Nanobody variants against Rossellomorea signal peptidase I

Target sequence, possibly a single domain of the protein: MLANQEAIHLISNVMKKHKWIDLLAQGTSMFPYIQDGDVCTFVTCSPAELQKGDTALYHTVQGKLVTHRFVKQQTINEDTFYIFKGDTNLGFDEPVGDQQIVGKLIYIKRRRRRISAESVRSILWSKAILLLPYLSQWLRSYLNSRDTVRN

Starting nanobody (VHH) sequence: EVQLVESGGGLVQAGGSLRLFCAASGFFVDNYPTAWLRQAPGKRREWVATISITGYTKYADSVKDRFTISRDNAKNTVSLQMNSLKPEDTAIYFCARGKFFISALDEDDFEYWGQGTQVTVSS

Structure prediction before any mutation:
Amino acid sequence: MLANQEAIHLISNVMKKHKWIDLLAQGTSMFPYIQDGDVCTFVTCSPAELQKGDTALYHTVQGKLVTHRFVKQQTINEDTFYIFKGDTNLGFDEPVGDQQIVGKLIYIKRRRRRISAESVRSILWSKAILLLPYLSQWLRSYLNSRDTVRN
Amino acid sequence: EVQLVESGGGLVQAGGSLRLFCAASGFFVDNYPTAWLRQAPGKRREWVATISITGYTKYADSVKDRFTISRDNAKNTVSLQMNSLKPEDTAIYFCARGKFFISALDEDDFEYWGQGTQVTVSS
Repeated sequence: MLANQEAIHLISNVMKKHKWIDLLAQGTSMFPYIQDGDVCTFVTCSPAELQKGDTALYHTVQGKLVTHRFVKQQTINEDTFYIFKGDTNLGFDEPVGDQQIVGKLIYIKRRRRRISAESVRSILWSKAILLLPYLSQWLRSYLNSRDTVRN
Repeated sequence: EVQLVESGGGLVQAGGSLRLFCAASGFFVDNYPTAWLRQAPGKRREWVATISITGYTKYADSVKDRFTISRDNAKNTVSLQMNSLKPEDTAIYFCARGKFFISALDEDDFEYWGQGTQVTVSS
């Protein structure tokens, strides 16, 4: 299910009422940490409390849901923005406002396996992918090669 | 066919413990949210605890820190460990399965229900 304004409203209402949601992951921007078809749990969070390397769910102004890795806060003309990056992307996302942030990732289920966002392996991956930009480049090259073979 | 069968209920003294089990068939317990709800005599059914597809757990305030929901994927069961039981915990306890993509906290969110198991806590 692709996100739009109706889906964003539904997800926001669920998060307001229940404080958590399970969502099906789509796409490759967080590969291999989050893979297409994984189920992800997000919980409500205070955007100001996000730490570098956390993964969060936000919505774009165009009505798309994005799950990417938090990098830093940035002040632009006295307003605070939150900077995210996909693990397979070389560049940062457009700056995100606090009202656009829906929740923070805590669990991933892949088939029969659960991955905690707080596990040592997850923390080490978050540090590696942010410290080593070549790793993002290699992952994107791998994914591009894989898609070419499929075509 | 989807079936849920509760067991483990009984009579217990206040301050005691019980463990309830929900045996599922017709689906894998880790592919759907599963919850425990309870209904005391003359009261509406109330939500107790949920375990999500990823294993995230959530509890009603009245049972928080006393009850623990857990899942055994190999046995295809969901369980509820109930500690420090109080007379107000007396109720019929139901296991229920929710829809895939929605947090299951309200009675209307559940598609399949077990028959219930009685828990009685004496003072």

The site on the signal peptidase is mostly a surface of strands, including W20, D22, V39, T41, V43, I106, Y107, K109 and R114, with K17 and H18 on an adjoining helix. In the starting design, the nanobody's CDR2 lies across the strands, CDR1 meets target K109, and CDR3 reaches the helix. Residues are numbered sequentially along each chain, without an antibody numbering scheme.

All structures and binding outcomes here are computational estimates, and none has been measured. Each mutant is made from and compared with the current lead, the best design so far, beginning with the starting nanobody.

1. T54V. Binder T54, in CDR2, sits against target V39, T41, Y107 and K109 and hydrogen-bonds to T41. The swap is computed to be strongly unfavorable. The mutant cannot be placed reliably on the target, so its contacts are unknown. Valine is nearly the shape of threonine but has a methyl in place of the hydroxyl, which suggests that the bond to T41 matters.

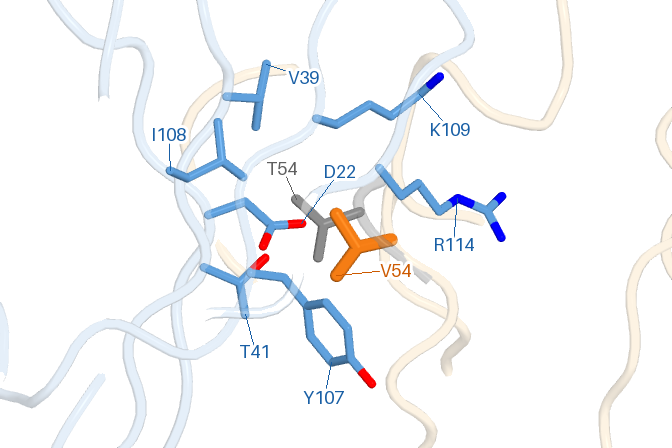
Close-up of T54V, with the old side chain gray, the new one orange, and target residues including V39, T41, Y107 and K109 blue. Throughout, dashed lines are the polar contacts of just the one model drawn; the text counts only contacts that most of the models share.

2. Y56I. The ring of binder Y56, also in CDR2, covers a largely nonpolar patch of target W20, T41, V43, I106 and Y107. This mutant is expected to be a much weaker binder. No dependable pose emerges. Isoleucine is hydrophobic, but its short, branched side chain probably cannot span the same surface.

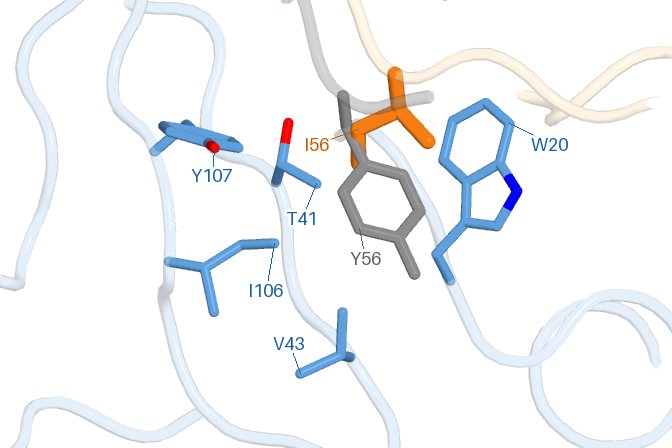
Y56I beside target W20, T41, V43, I106 and Y107.

3. Y56K. Lysine replaces the same tyrosine, which rests on the patch around target W20 and Y107. The swap is expected to hurt badly, and the binding geometry becomes uncertain. A flexible chain with a charged tip is likely a poor substitute for a flat ring among nonpolar neighbors.

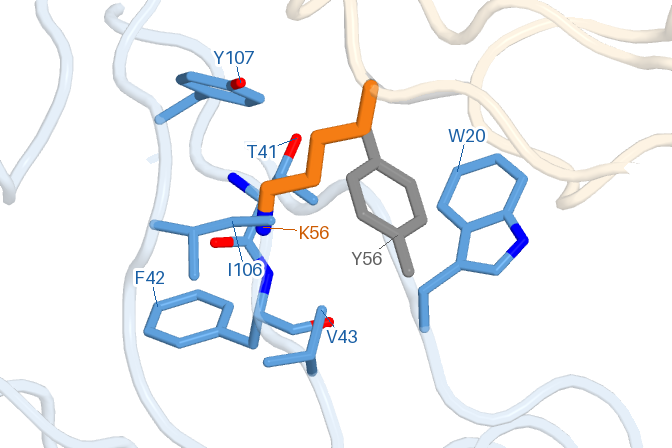
Y56K laid onto the earlier design's pose, with target W20, T41, F42, V43, I106 and Y107.

4. L105E. Binder L105, in CDR3, leans against target H18. The modelled interface improves, and the mutant becomes the current lead. E105 keeps the H18 contact and adds a hydrogen bond to target W20, while binder S103 and D106 gain hydrogen bonds to H18. Histidine and tryptophan carry ring nitrogens that leucine cannot bond with, so a polar partner plausibly suits this edge of the site.

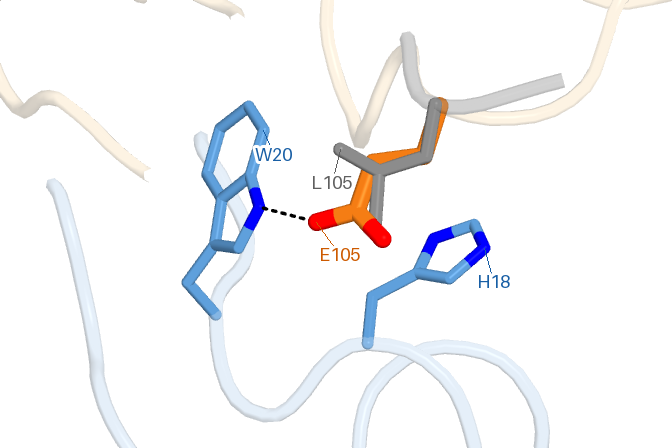
L105E with target H18 and W20.

5. I53M. In CDR2, binder I53 touches target V39 and K109, and its backbone hydrogen-bonds to target D22. The swap is computed to be about neutral, so I53 stays. Methionine retains the D22 bond and the V39 contact but no longer meets K109. That packing seems dispensable, and the backbone bond is available to either residue.

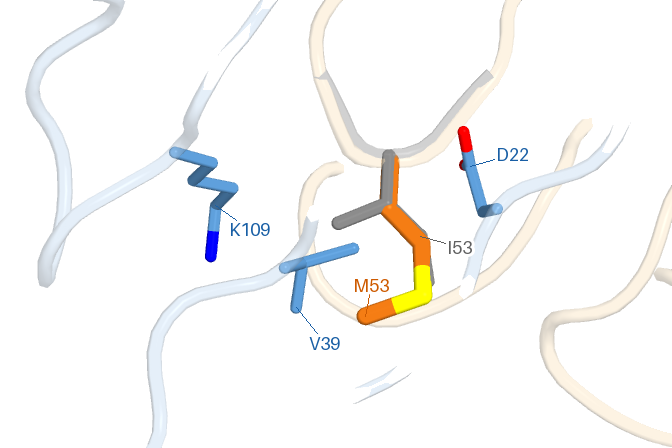
I53M with target D22, V39 and K109.

6. D109P. Binder D109, in CDR3, only grazes target H18. The modelled interface deteriorates. Proline makes no consistent contact with the target, and the hydrogen bonds from binder S103 to target H18 and from binder E105 to target W20 disappear. Its constrained backbone may reshape the loop, which would explain how a peripheral residue disturbs bonds elsewhere.

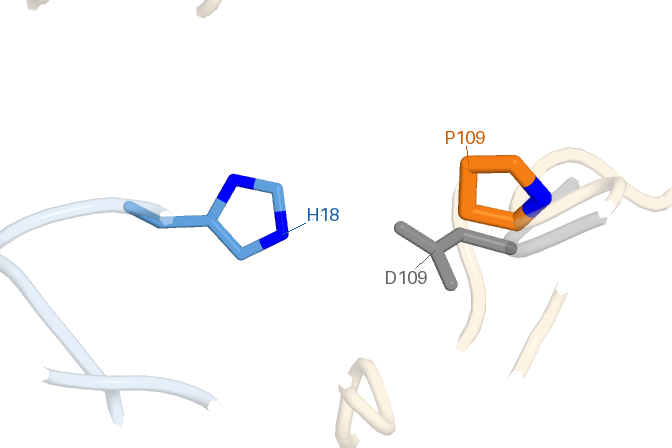
D109P near target H18.

7. S103R. Binder S103, in CDR3, nestles against target H18 and W20 and hydrogen-bonds to H18. Arginine here is computed to be highly unfavorable. The prediction does not settle on a trustworthy complex, perhaps because the long, charged side chain has no room beside the target's rings.

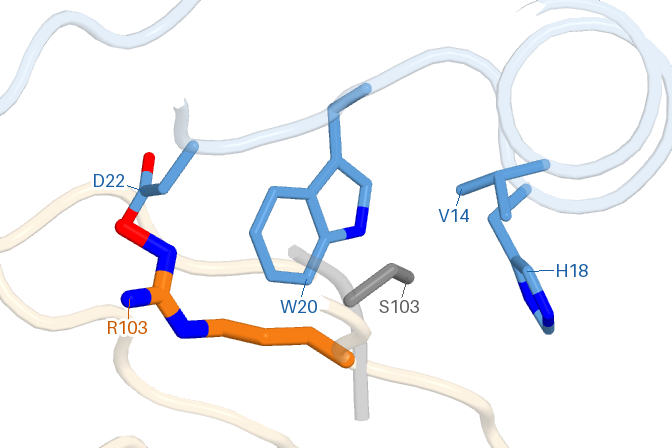
S103R with target V14, H18, W20 and D22.

8. T54Y. Binder T54 hydrogen-bonds to target T41 while tucked among V39, Y107 and K109. The mutant is expected to bind far more weakly than the current lead, and it has no reliable pose. Tyrosine keeps a hydroxyl but carries it at the end of a bulky ring. Together with T54V, this suggests a need for both small size and a hydroxyl near the backbone.

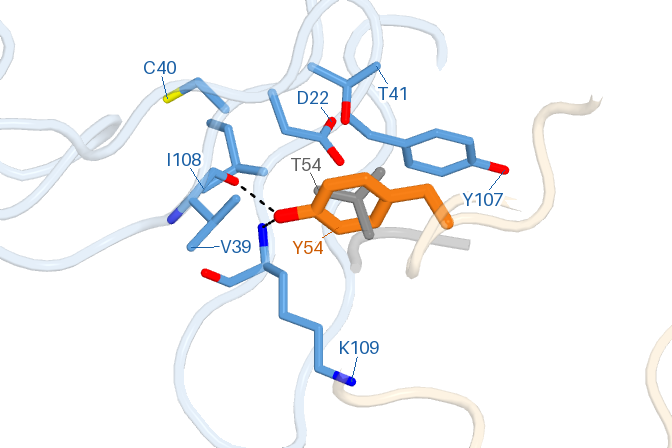
T54Y among target residues including V39, T41, Y107 and K109.

9. D30I. In the current lead, D30 of CDR1 forms salt bridges with target K109 and R112, and also lies against K109 and bonds to it through the binder backbone. The swap is expected to hurt. Isoleucine still touches both target residues, but the salt bridges and the backbone bond are gone. Packing alone apparently cannot replace a negative charge at this basic patch.

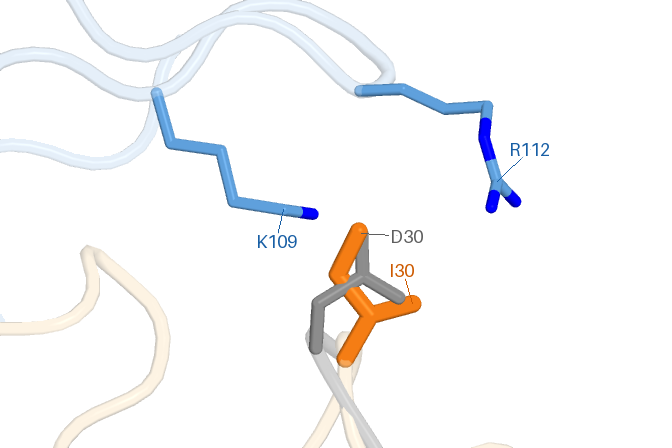
D30I with target K109 and R112.

10. G55E. Binder G55, in CDR2, uses its backbone to hydrogen-bond to target R114. The change is computed to be unfavorable. E55 trades that bond for a salt bridge with R114, but binder N31 loses its hydrogen bond to target K109, and binder R71 comes close to that same lysine, positive against positive. These side effects seem to outweigh the new charge pair.

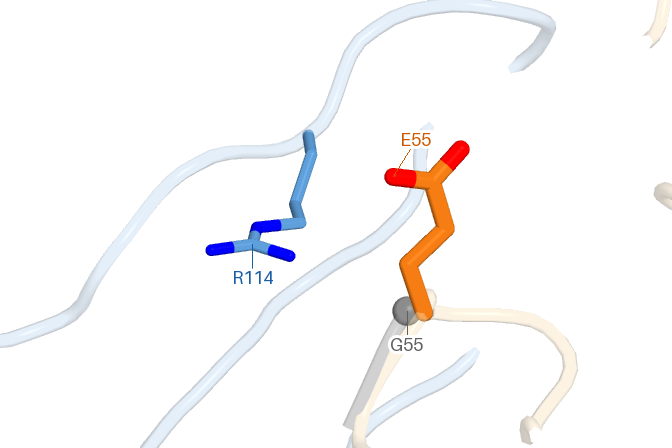
G55E with target R114.

11. Y56N. Asparagine takes the place of the binder tyrosine that spans target W20, T41, V43, I106 and Y107. A much weaker binder is expected. There is no credible pose from which to read contacts, but a small polar amide would presumably leave most of the patch uncovered.

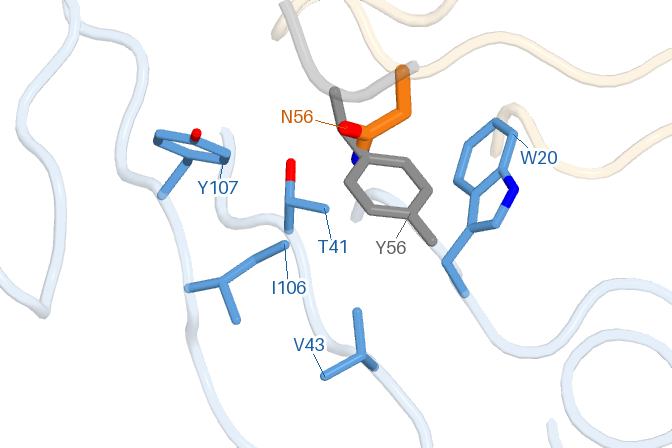
Y56N with target W20, T41, V43, I106 and Y107.

12. S103G. This swap removes the binder serine side chain, which contacts target H18 and W20 and hydrogen-bonds to H18. Predicted binding is essentially unchanged, and the current lead keeps S103. Glycine only brushes target V14 and H18, while binder E105 gains a hydrogen bond to H18 and binder D106 loses its own. Read alongside S103R, this suggests that smallness matters more here than the hydroxyl.

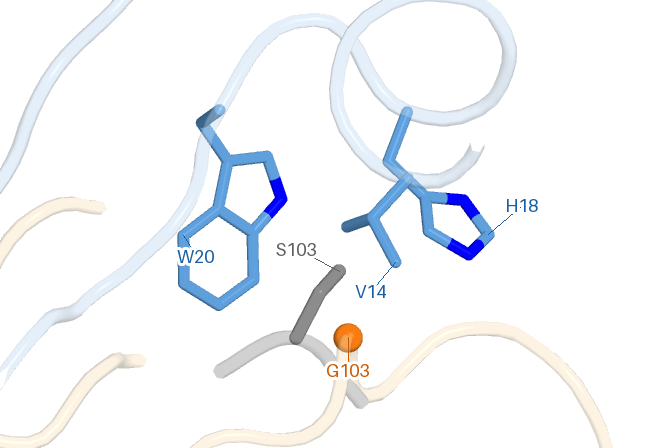
S103G with target V14, H18 and W20.

13. F101L. Binder F101, in CDR3, rests on target L23 and L24 in the current lead. The swap is expected to help and is carried forward with L105E. Leucine contacts target D22, L23 and V39. The backbone of binder S103 gains a hydrogen bond to target H18, while binder D106 loses its bond there. The smaller hydrophobic side chain may let the loop settle more comfortably against the strands.

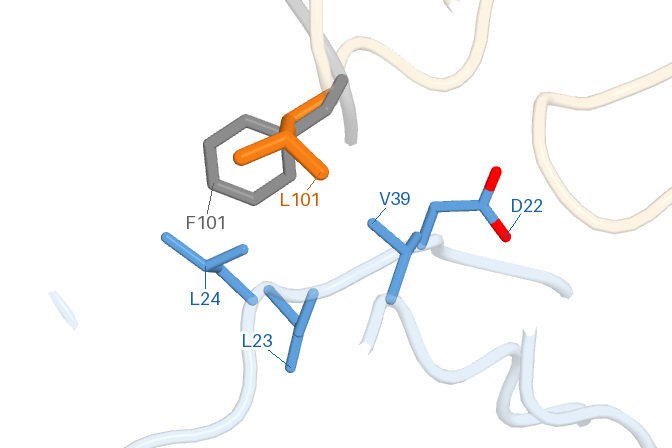
F101L with target D22, L23, L24 and V39.

14. E105D. Binder E105 lies against target H18 and hydrogen-bonds to target W20. The modelled interface deteriorates sharply. Aspartate touches and hydrogen-bonds to H18, but the W20 bond is lost, as is the backbone bond from binder S103 to H18. The charge is the same and the side chain is a methylene shorter, so glutamate's advantage probably lies in its reach.

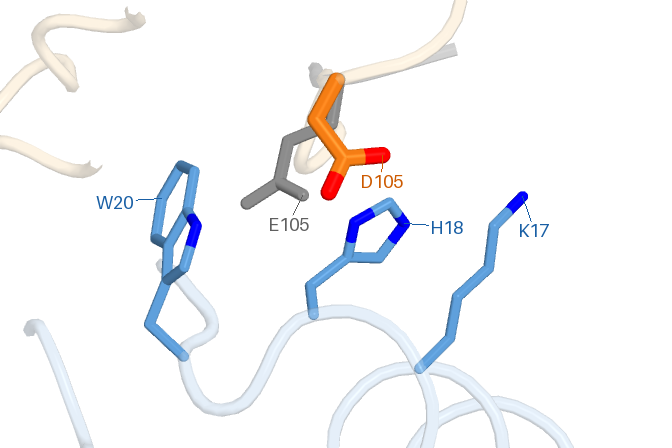
E105D with target K17, H18 and W20.

15. I102G. Binder I102, in CDR3, makes only glancing contact with target W20. This mutant is expected to be a stronger binder and becomes the current lead, retaining F101L+L105E. G102 forms a backbone-to-backbone hydrogen bond with target D22, and binder D106 regains its bond to target H18. Binder L101 no longer touches D22, and binder S103 loses its backbone bond to H18. Glycine's flexibility likely lets the main chain approach the target strand.

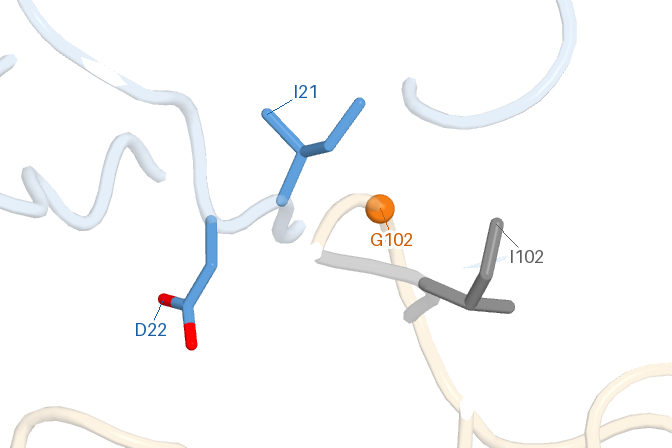
I102G with target I21 and D22.

16. Y56L. Leucine replaces the binder ring that lies over target W20, T41, V43, I106 and Y107. The swap is computed to be very unfavorable. Leucine reaches all of these except V43, and hydrogen bonds vanish between binder S52 and target D22 and between binder K58 and the backbone of target H18. In light of the isoleucine, lysine and asparagine mutants, tyrosine's breadth seems to fill the patch and help seat the rest of CDR2.

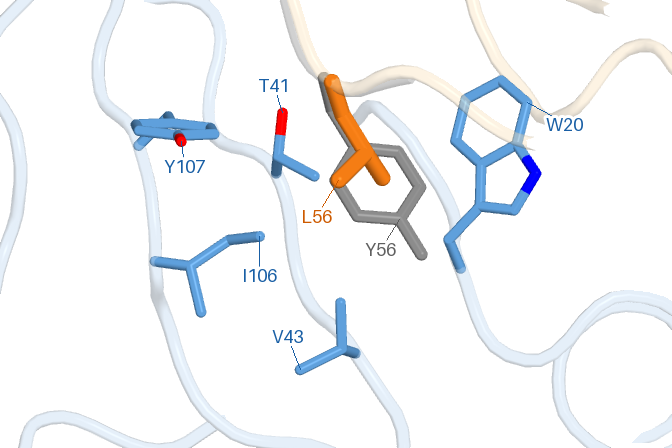
Y56L with target W20, T41, V43, I106 and Y107.

17. K58T. Binder K58, in CDR2, runs alongside target W20 and hydrogen-bonds to the backbone of target H18. The swap is expected to make little difference, and K58 is retained. Threonine keeps the W20 contact without the hydrogen bond, which suggests that this bond contributes little by itself.

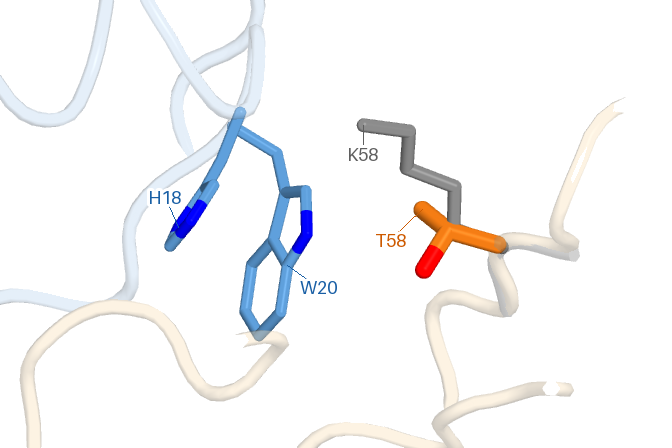
K58T with target H18 and W20.

The best design overall is F101L+I102G+L105E. Its interface is modelled with confidence, and it is expected to be a much stronger binder than the starting nanobody.

Final nanobody sequence: EVQLVESGGGLVQAGGSLRLFCAASGFFVDNYPTAWLRQAPGKRREWVATISITGYTKYADSVKDRFTISRDNAKNTVSLQMNSLKPEDTAIYFCARGKFLGSAEDEDDFEYWGQGTQVTVSS

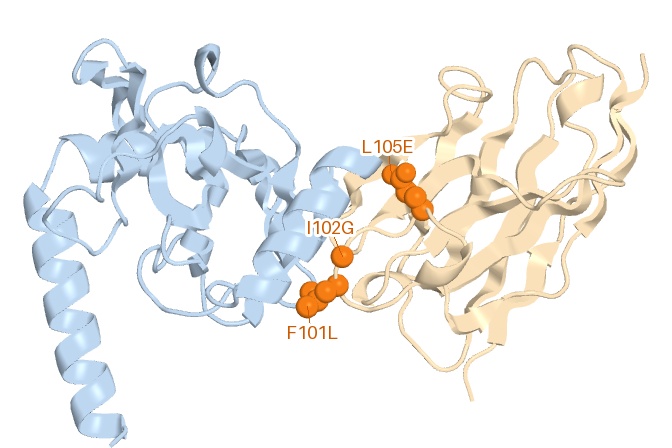
The whole final complex, with the target pale blue, the binder pale orange, and the side chains that differ from the start as orange spheres.

On the target's strands, the predictions favor an interface carried by binder T54 and Y56. Position 54 suits a small side chain whose hydroxyl reaches target T41, and position 56 suits a broad aromatic ring over the patch around target W20 and Y107, although tyrosine is the only aromatic examined. Between them, glycine is preferred to glutamate. In CDR1, an acidic residue at binder position 30 is favored opposite target K109 and R112.

In CDR3, the predictions favor leucine at 101 against target L23 and L24, glycine at 102 for backbone pairing with target D22, a small residue at 103, and glutamate at 105, long enough to hydrogen-bond to target W20. The binder tolerates methionine at 53, threonine at 58 and glycine at 103, each without predicted gain. The modelled outcomes argue against bulk at binder positions 54 and 103, losing the hydroxyl at 54 or the ring at 56, removing the charge at 30, shortening the acid at 105, and placing proline at 109.